# Side-chain requirements of a minibinder against archemetzincin

The surface of archemetzincin that the binder covers is built around an exposed strand, flanked by helices and by loops bearing both hydrophobic and charged side chains. The binder, a 74-residue miniprotein, lays its own strand along that of the target and reaches the surrounding loops with its own loops and two helices. Every structure and every effect on binding described here is a computational prediction rather than a measurement.

Target sequence: MILQPLGEVDSGLLKWLAEELEKKFGMRVTVGYGMRIPEECFNRKRNQFNSTCILMAMKVEEITLFITPEDIYAEGMNFVFGEAEINGKKAIISFSRLKSPDFELFRQRILKESVHELGHVFGLMHCKTRGCVMNFSPSVFEVDKKSADFCEKCSKKLKYPKQSGNSWVKP

Starting binder sequence: NSAPPLLLAFSGADNFDLDSDGADREQLESRLKMFEARLKAIGDVDEEIEKILRKIIRRIRRMLREVEEEEARQ

Here is the predicted structure of the unmutated complex.
């Protein structure tokens, strides 16, 4: 799995997040080289990047989580924290709206949204089990109330992925 | 592009801001087809995504009716 920065992302944050994602998923996470966010995806009227446009513009060979400081939206949304291909290879998160003067809270928000979007990549849908990382989170209040962990039901779905012809390295 | 429609999921606030200002009939019809395909693909599997997609589709259909009415006045 690749953790790919788009734009300026602190190297300490990337190293920390990669290590946390390795713990969560039991797979190697490599930090990609710095990469420019696709400027064709910028919406000047909104002052935001279209996250769907970014995902469609990026070609990947393995599961990739894009991470950006830039504000993003998907059509029909005022903003998104992230977007993912369900049962795909690509996801993106933005930490533009996750910032906090409390650095630990900031990092936990990033971890929770990273795990959430990767859950979608692995085929998980939104979950209503209290505290599950797959809870739909329209604001940071909901993000702060959930954990960074999959509930038991979601965890069982990850252990038996729909990928059948090739070896998955995860449970 | 001929790529299959991506089944996409979101995390964030829905506030019904569409990129449709100034869109012509062809652009709105193309986007409507795309969102209808996404709604069909998600089915009833994810209530939150379904709600958002249905709101988007209703908004685009309303905008198309407005464009059609304006064209009929000319």

In the starting model, binder residues 7 to 13 form backbone hydrogen bonds with the target, chiefly between N78 and I86. The binder's next loop brings aspartates to target K45 and R46, its first helix meets target E75, and its second lies against target M77, H126 and F136. Each variant is made from the best design so far and compared with it.

## The central strand and the acidic loop

Carrying F to L at position 10, the binder is predicted to be impaired in binding relative to the starting design. Binder F10 rests against target A74, V80 and E83, with a backbone hydrogen bond to H126, whereas L10 only grazes target M77, F81, F136 and S137. Binder D19 also loses target Y73, and binder I56 loses target G76. In this setting the aromatic ring appears to help seat the strand, and the change is not kept.

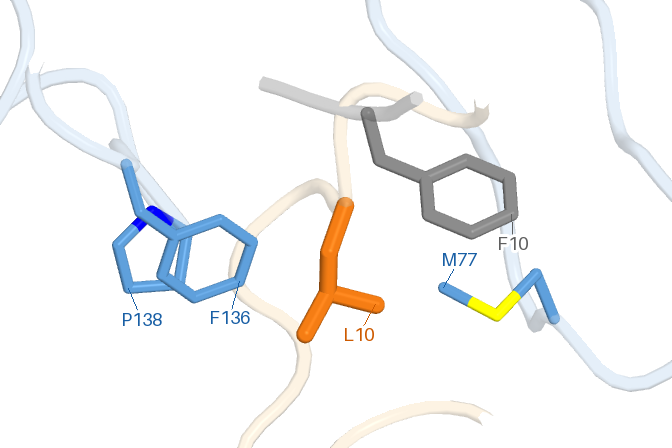
F to L at position 10 near target M77, F136 and P138, with the old binder laid onto the new pose, the old side chain in gray, the new one in orange and target residues in blue. Dashes in these pictures mark polar contacts in a single prediction; the description keeps to bonds found in a majority of the models.

The variant with D to V at position 19 is modelled as binding less strongly than the starting design. In the binder's loop, D19 forms a salt bridge with target R46 and a hydrogen bond with target Y73. Valine can make neither and merely leans on R46, while binder D14 loses target M77. These polar bonds seem to outweigh any repulsion between the aspartate and nearby target E75, so D19 stays.

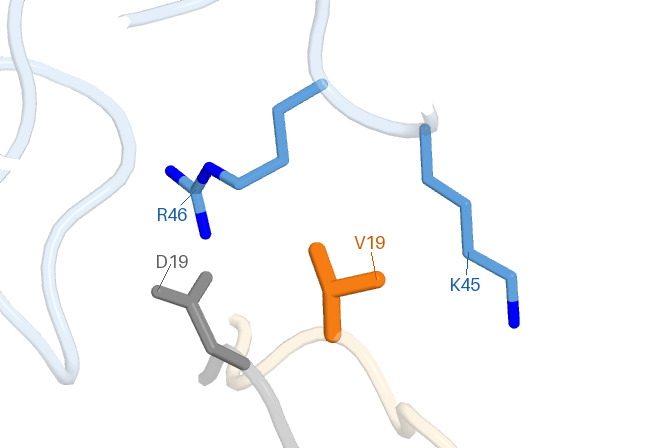
D to V at position 19 beside target K45 and R46, with the old binder laid onto the new pose.

Combining F to N at position 10, R to K at position 31 and I to W at position 56 is expected to weaken binding. Beforehand, binder F10 lies against the target strand, binder R31 forms a salt bridge with target E75, and binder I56 touches target G76. The variant cannot be placed reliably on the target, so its contacts are unknown and no single change can be blamed. None is retained.

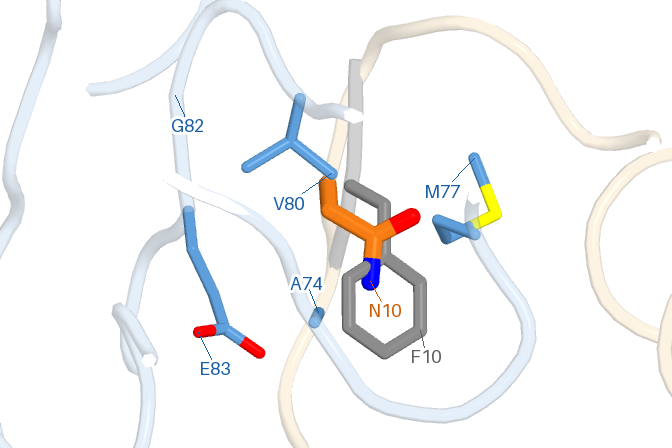
F to N at position 10, shown with target A74, M77, V80, G82 and E83.

For predicted binding to the target, S to F at position 11 is harmful. Binder S11 pairs its backbone with target F81 and G82 and hydrogen-bonds to E113. F11 gives up these bonds and lies against target M77, F136 and P138. Its neighbor F10 moves from target V80 toward F81, H116 and E117, and binder D19 loses its salt bridge. A bulky ring with no hydrogen-bonding group apparently cannot take the serine's place, and the starting design stands.

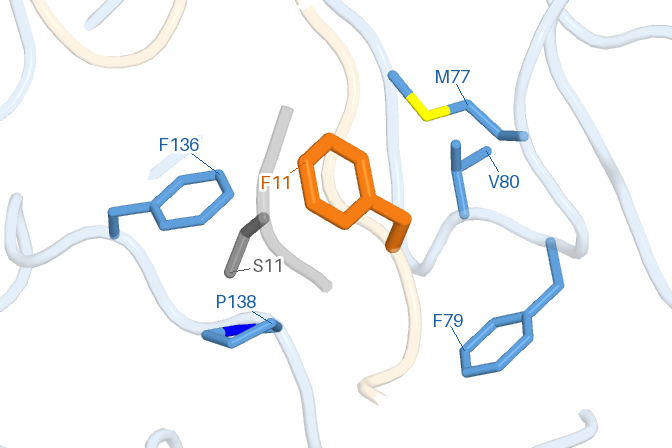
S to F at position 11 near target M77, F136 and P138, with the old binder laid onto the new pose.

If the binder undergoes F to Y at position 16 and I to T at position 42, its complex with the target is predicted to form less readily. Binder Y16 settles against target G76 and M77, where F16 only brushed G76. However, the smaller, polar T42 gives up the isoleucine's contact with target M125, binder D19 loses target Y73, and binder K51 approaches the like charge of target K128. The losses may outweigh the gain, but the two changes cannot be separated, and both are dropped.

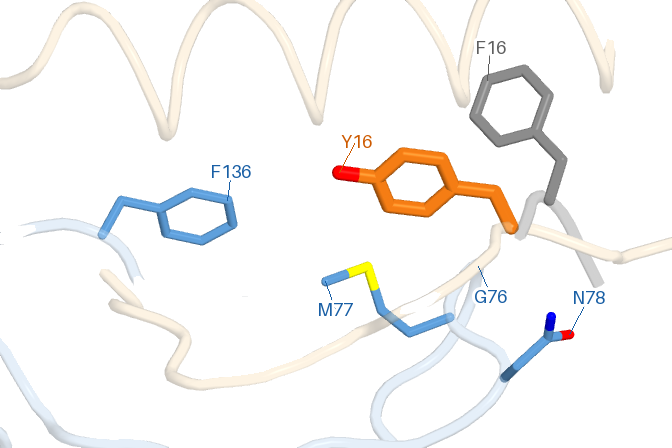
F to Y at position 16 beside target G76, M77, N78 and F136.

## The ends of the strand and the first helix

In silico, the affinity of the variant with L to N at position 7 is about level with that of the starting design. Binder L7 lies against target I86 and shares a backbone hydrogen bond with it, while N7 has only glancing contact with target E83, A84 and I86. Binder I42 also loses target M125. The contacts do not explain why these losses cost so little. With no gain, L7 is retained.

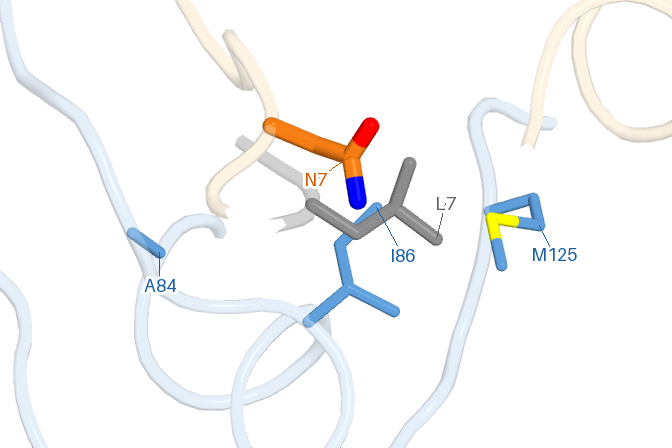
L to N at position 7 near target A84, I86 and M125.

Carrying A to N at position 13, the binder is improved in predicted binding over the starting design. Binder A13 makes backbone hydrogen bonds with target N78, F79 and P138. N13 preserves those to N78 and F79, and its longer side chain both rests on target N78 and hydrogen-bonds to it. The amide plausibly secures this end of the strand. Elsewhere, binder P4 gains target M56, while binder L7, L8 and F10 lose their packing against target I86, E83 and V80, respectively. This variant becomes the best design so far.

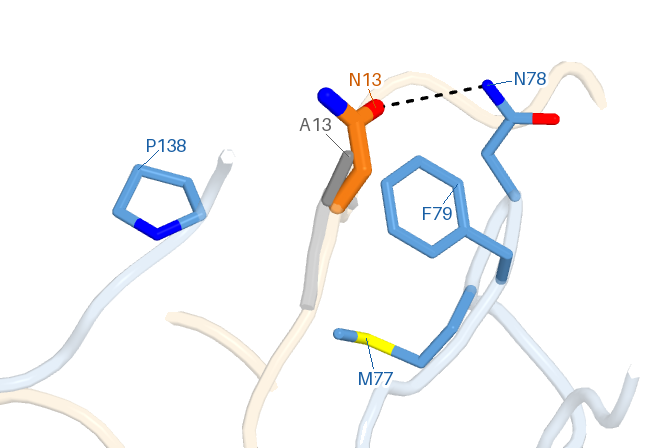
A to N at position 13 among target M77, N78, F79 and P138.

The variant with L to S at position 7 is computed to bind far less strongly than the best design so far. S7 keeps the backbone hydrogen bond to target I86. Further away, binder I52 loses target M77, binder M34 gains target E75, and binder E48 forms a salt bridge with target K128. These shifts do not account for so large a decline. Nor does polarity alone, since asparagine was tolerated here in the starting design. L7 stays.

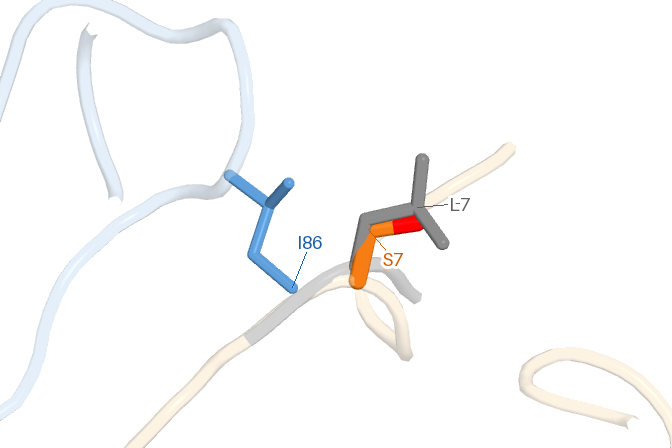
L to S at position 7 beside target I86.

Together, P to M at position 4, A to L at position 9 and V to K at position 45 are expected to weaken binding. Binder A9 fits against target I86 and H120, with its backbone bonded to A84. In the variant the pose shifts: L9 bonds to target G82 and touches H116, and binder L7 loses its backbone bond to target I86. Binder M4 lacks the proline's contact with target M56, although binder K45 still reaches target M125. Leucine may be too large for the alanine's site, but it is not tested alone. All three changes are discarded.

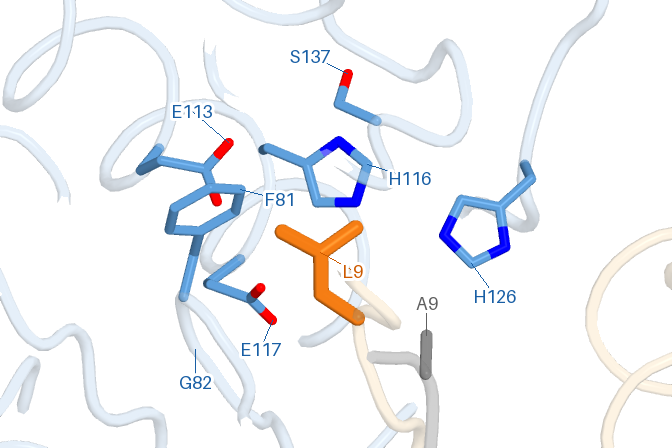
A to L at position 9 near target F81, G82, H116 and E117, with the old binder laid onto the new pose.

For modelled binding, R to K at position 38 is detrimental. Neither side chain makes a lasting contact with the target from this site in the binder's first helix, and the only loss is between binder P4 and target M56. The contacts offer no clear explanation, and R38 is kept.

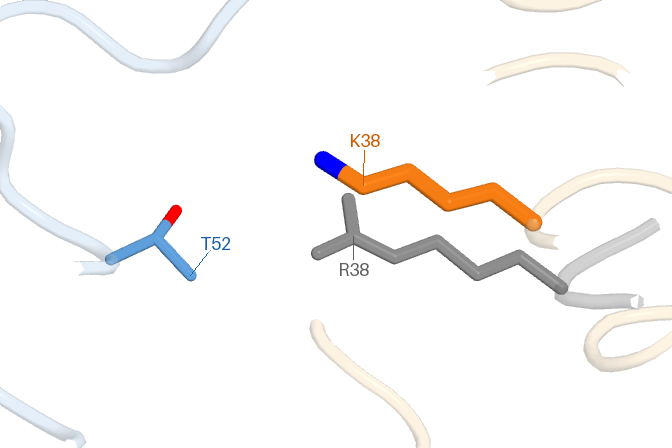
R to K at position 38, shown with target T52.

## The strand's side chains and the second helix

If the binder undergoes F to L at position 10 and S to H at position 11, its complex is predicted to form more readily. L10 touches target M77 and E83, just as F10 does in the best design so far. H11 preserves the serine's backbone bonds to target F81 and G82 and its hydrogen bond to E113. It also fits against target E113, H116, F136 and S137, and hydrogen-bonds to the S137 backbone.

Histidine seems to supply what phenylalanine could not at position 11, a ring that fills space while satisfying polar partners. The new contacts point to H11, and L10 alone was unfavorable earlier. However, that comparison preceded N13, and H11 is never tested alone, so the gain belongs to the pair. Both changes are carried forward.

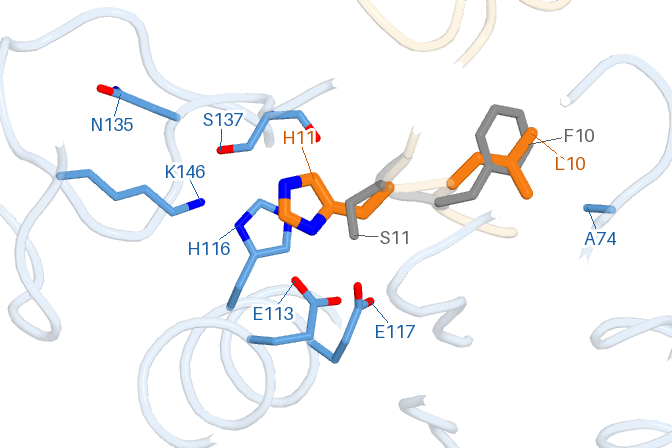
S to H at position 11 and F to L at position 10, with target A74, E113, H116, S137 and K146.

In silico, affinity declines relative to the best design so far with L to F at position 8 and E to T at position 48. Binder L8 touches target E85, and F8 extends this to target T52, L55 and E83. Binder T48 keeps the glutamate's contacts with target H126 and F136. However, binder P4, P5 and I52 lose target M56, E85 and M77, respectively, and binder K51 nears the like charge of target K128. The local gain may be offset elsewhere, and the pair is not adopted.

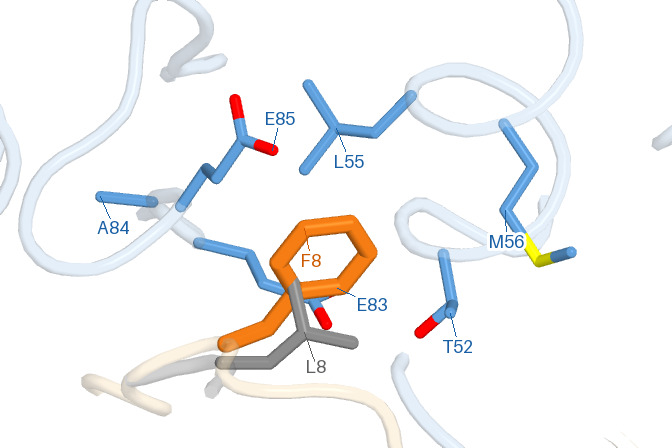
L to F at position 8 among target T52, L55, E83 and E85.

Carrying I to L at position 52, the binder is predicted to bind less well than the best design so far. Both isomers reach from the second helix to target M77 and F136, but in the variant binder P5 loses target E85 and binder D21 approaches the like charge of target E75. The branching of isoleucine may position the helix better, although the local contacts show no difference. I52 remains.

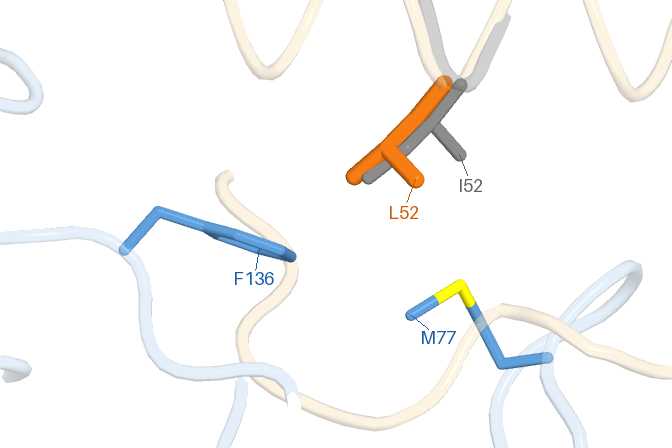
I to L at position 52 against target M77 and F136.

The variant with S to D at position 20, E to T at position 48 and I to L at position 60 is modelled as binding more strongly than the best design so far. Binder position 20 has no stable target contact before or after, and position 60 only skims target E75 in either form. Binder T48 keeps target F136 but loses H126, while binder D19 regains its salt bridge with target R46. The neighboring D20 might help orient the loop toward that arginine, but no change is isolated. All three are carried forward.

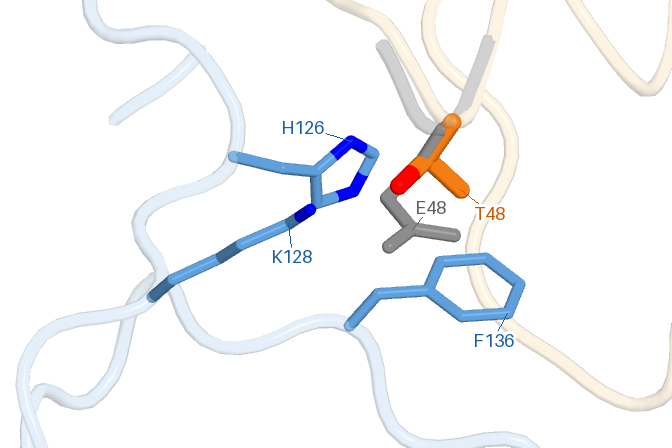
E to T at position 48 near target H126, K128 and F136.

On its own, L to F at position 8 is expected to weaken binding. Where binder L8 touches only target E85, F8 also spreads over target T52, L55, M56, E83 and A84, with no contact lost elsewhere. The contacts therefore do not explain the decline, though the ring may crowd the site. This result suggests that F8 also contributed to the earlier decline alongside T48, and it shows that broader contact need not improve predicted binding. L8 is kept.

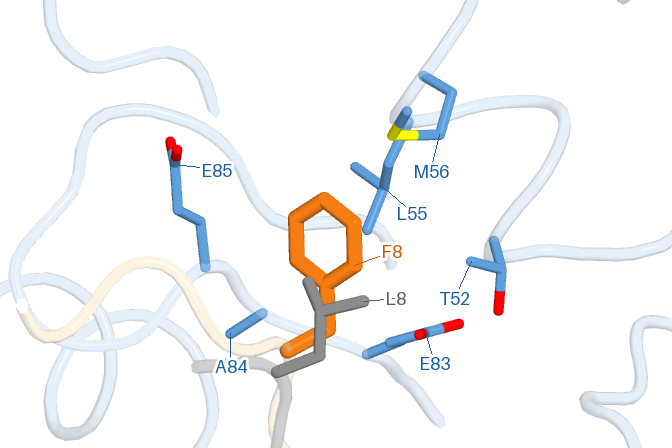
L to F at position 8 with target T52, L55, M56, E83, A84 and E85.

## The interface as a whole

The best design overall carries L10, H11, N13, D20, T48 and L60. It is predicted to bind far better than the starting design, and its interface is modelled with confidence.

Final binder sequence: NSAPPLLLALHGNDNFDLDDDGADREQLESRLKMFEARLKAIGDVDETIEKILRKIIRRLRRMLREVEEEEARQ

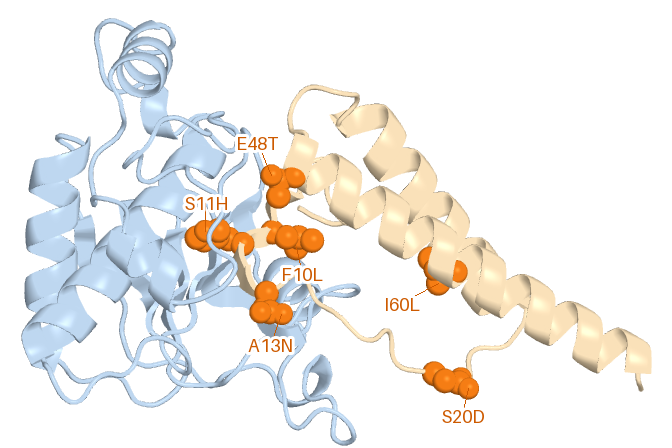
The whole final complex, with the target in pale blue, the binder in pale orange and the side chains that differ from the start as orange spheres.

The predictions favor a binder whose strand pairs with the target backbone through positions 7, 9, 11 and 13. At position 11 they favor a hydrogen-bonding partner for target E113, best of all histidine accompanied by L10, which in the final model also bonds to target K146. At position 13 they favor an amide that can bond to target N78. Leucine suits positions 7 and 8, and position 9 probably needs to stay small.

Around the strand, the favored design keeps an acidic residue at position 19 for target R46 and isoleucine at position 52 for target M77 and F136. It also pairs binder R31 with target E75, binder D46 with target H126 and binder E47 with target K128, although these are not tested individually.

The predictions disfavor phenylalanine at positions 8 and 11, serine at position 7, valine at position 19, and leucine at position 10 as a lone change to the starting design. Even conservative changes call for caution, since lysine at position 38 and leucine at position 52 each weaken predicted binding.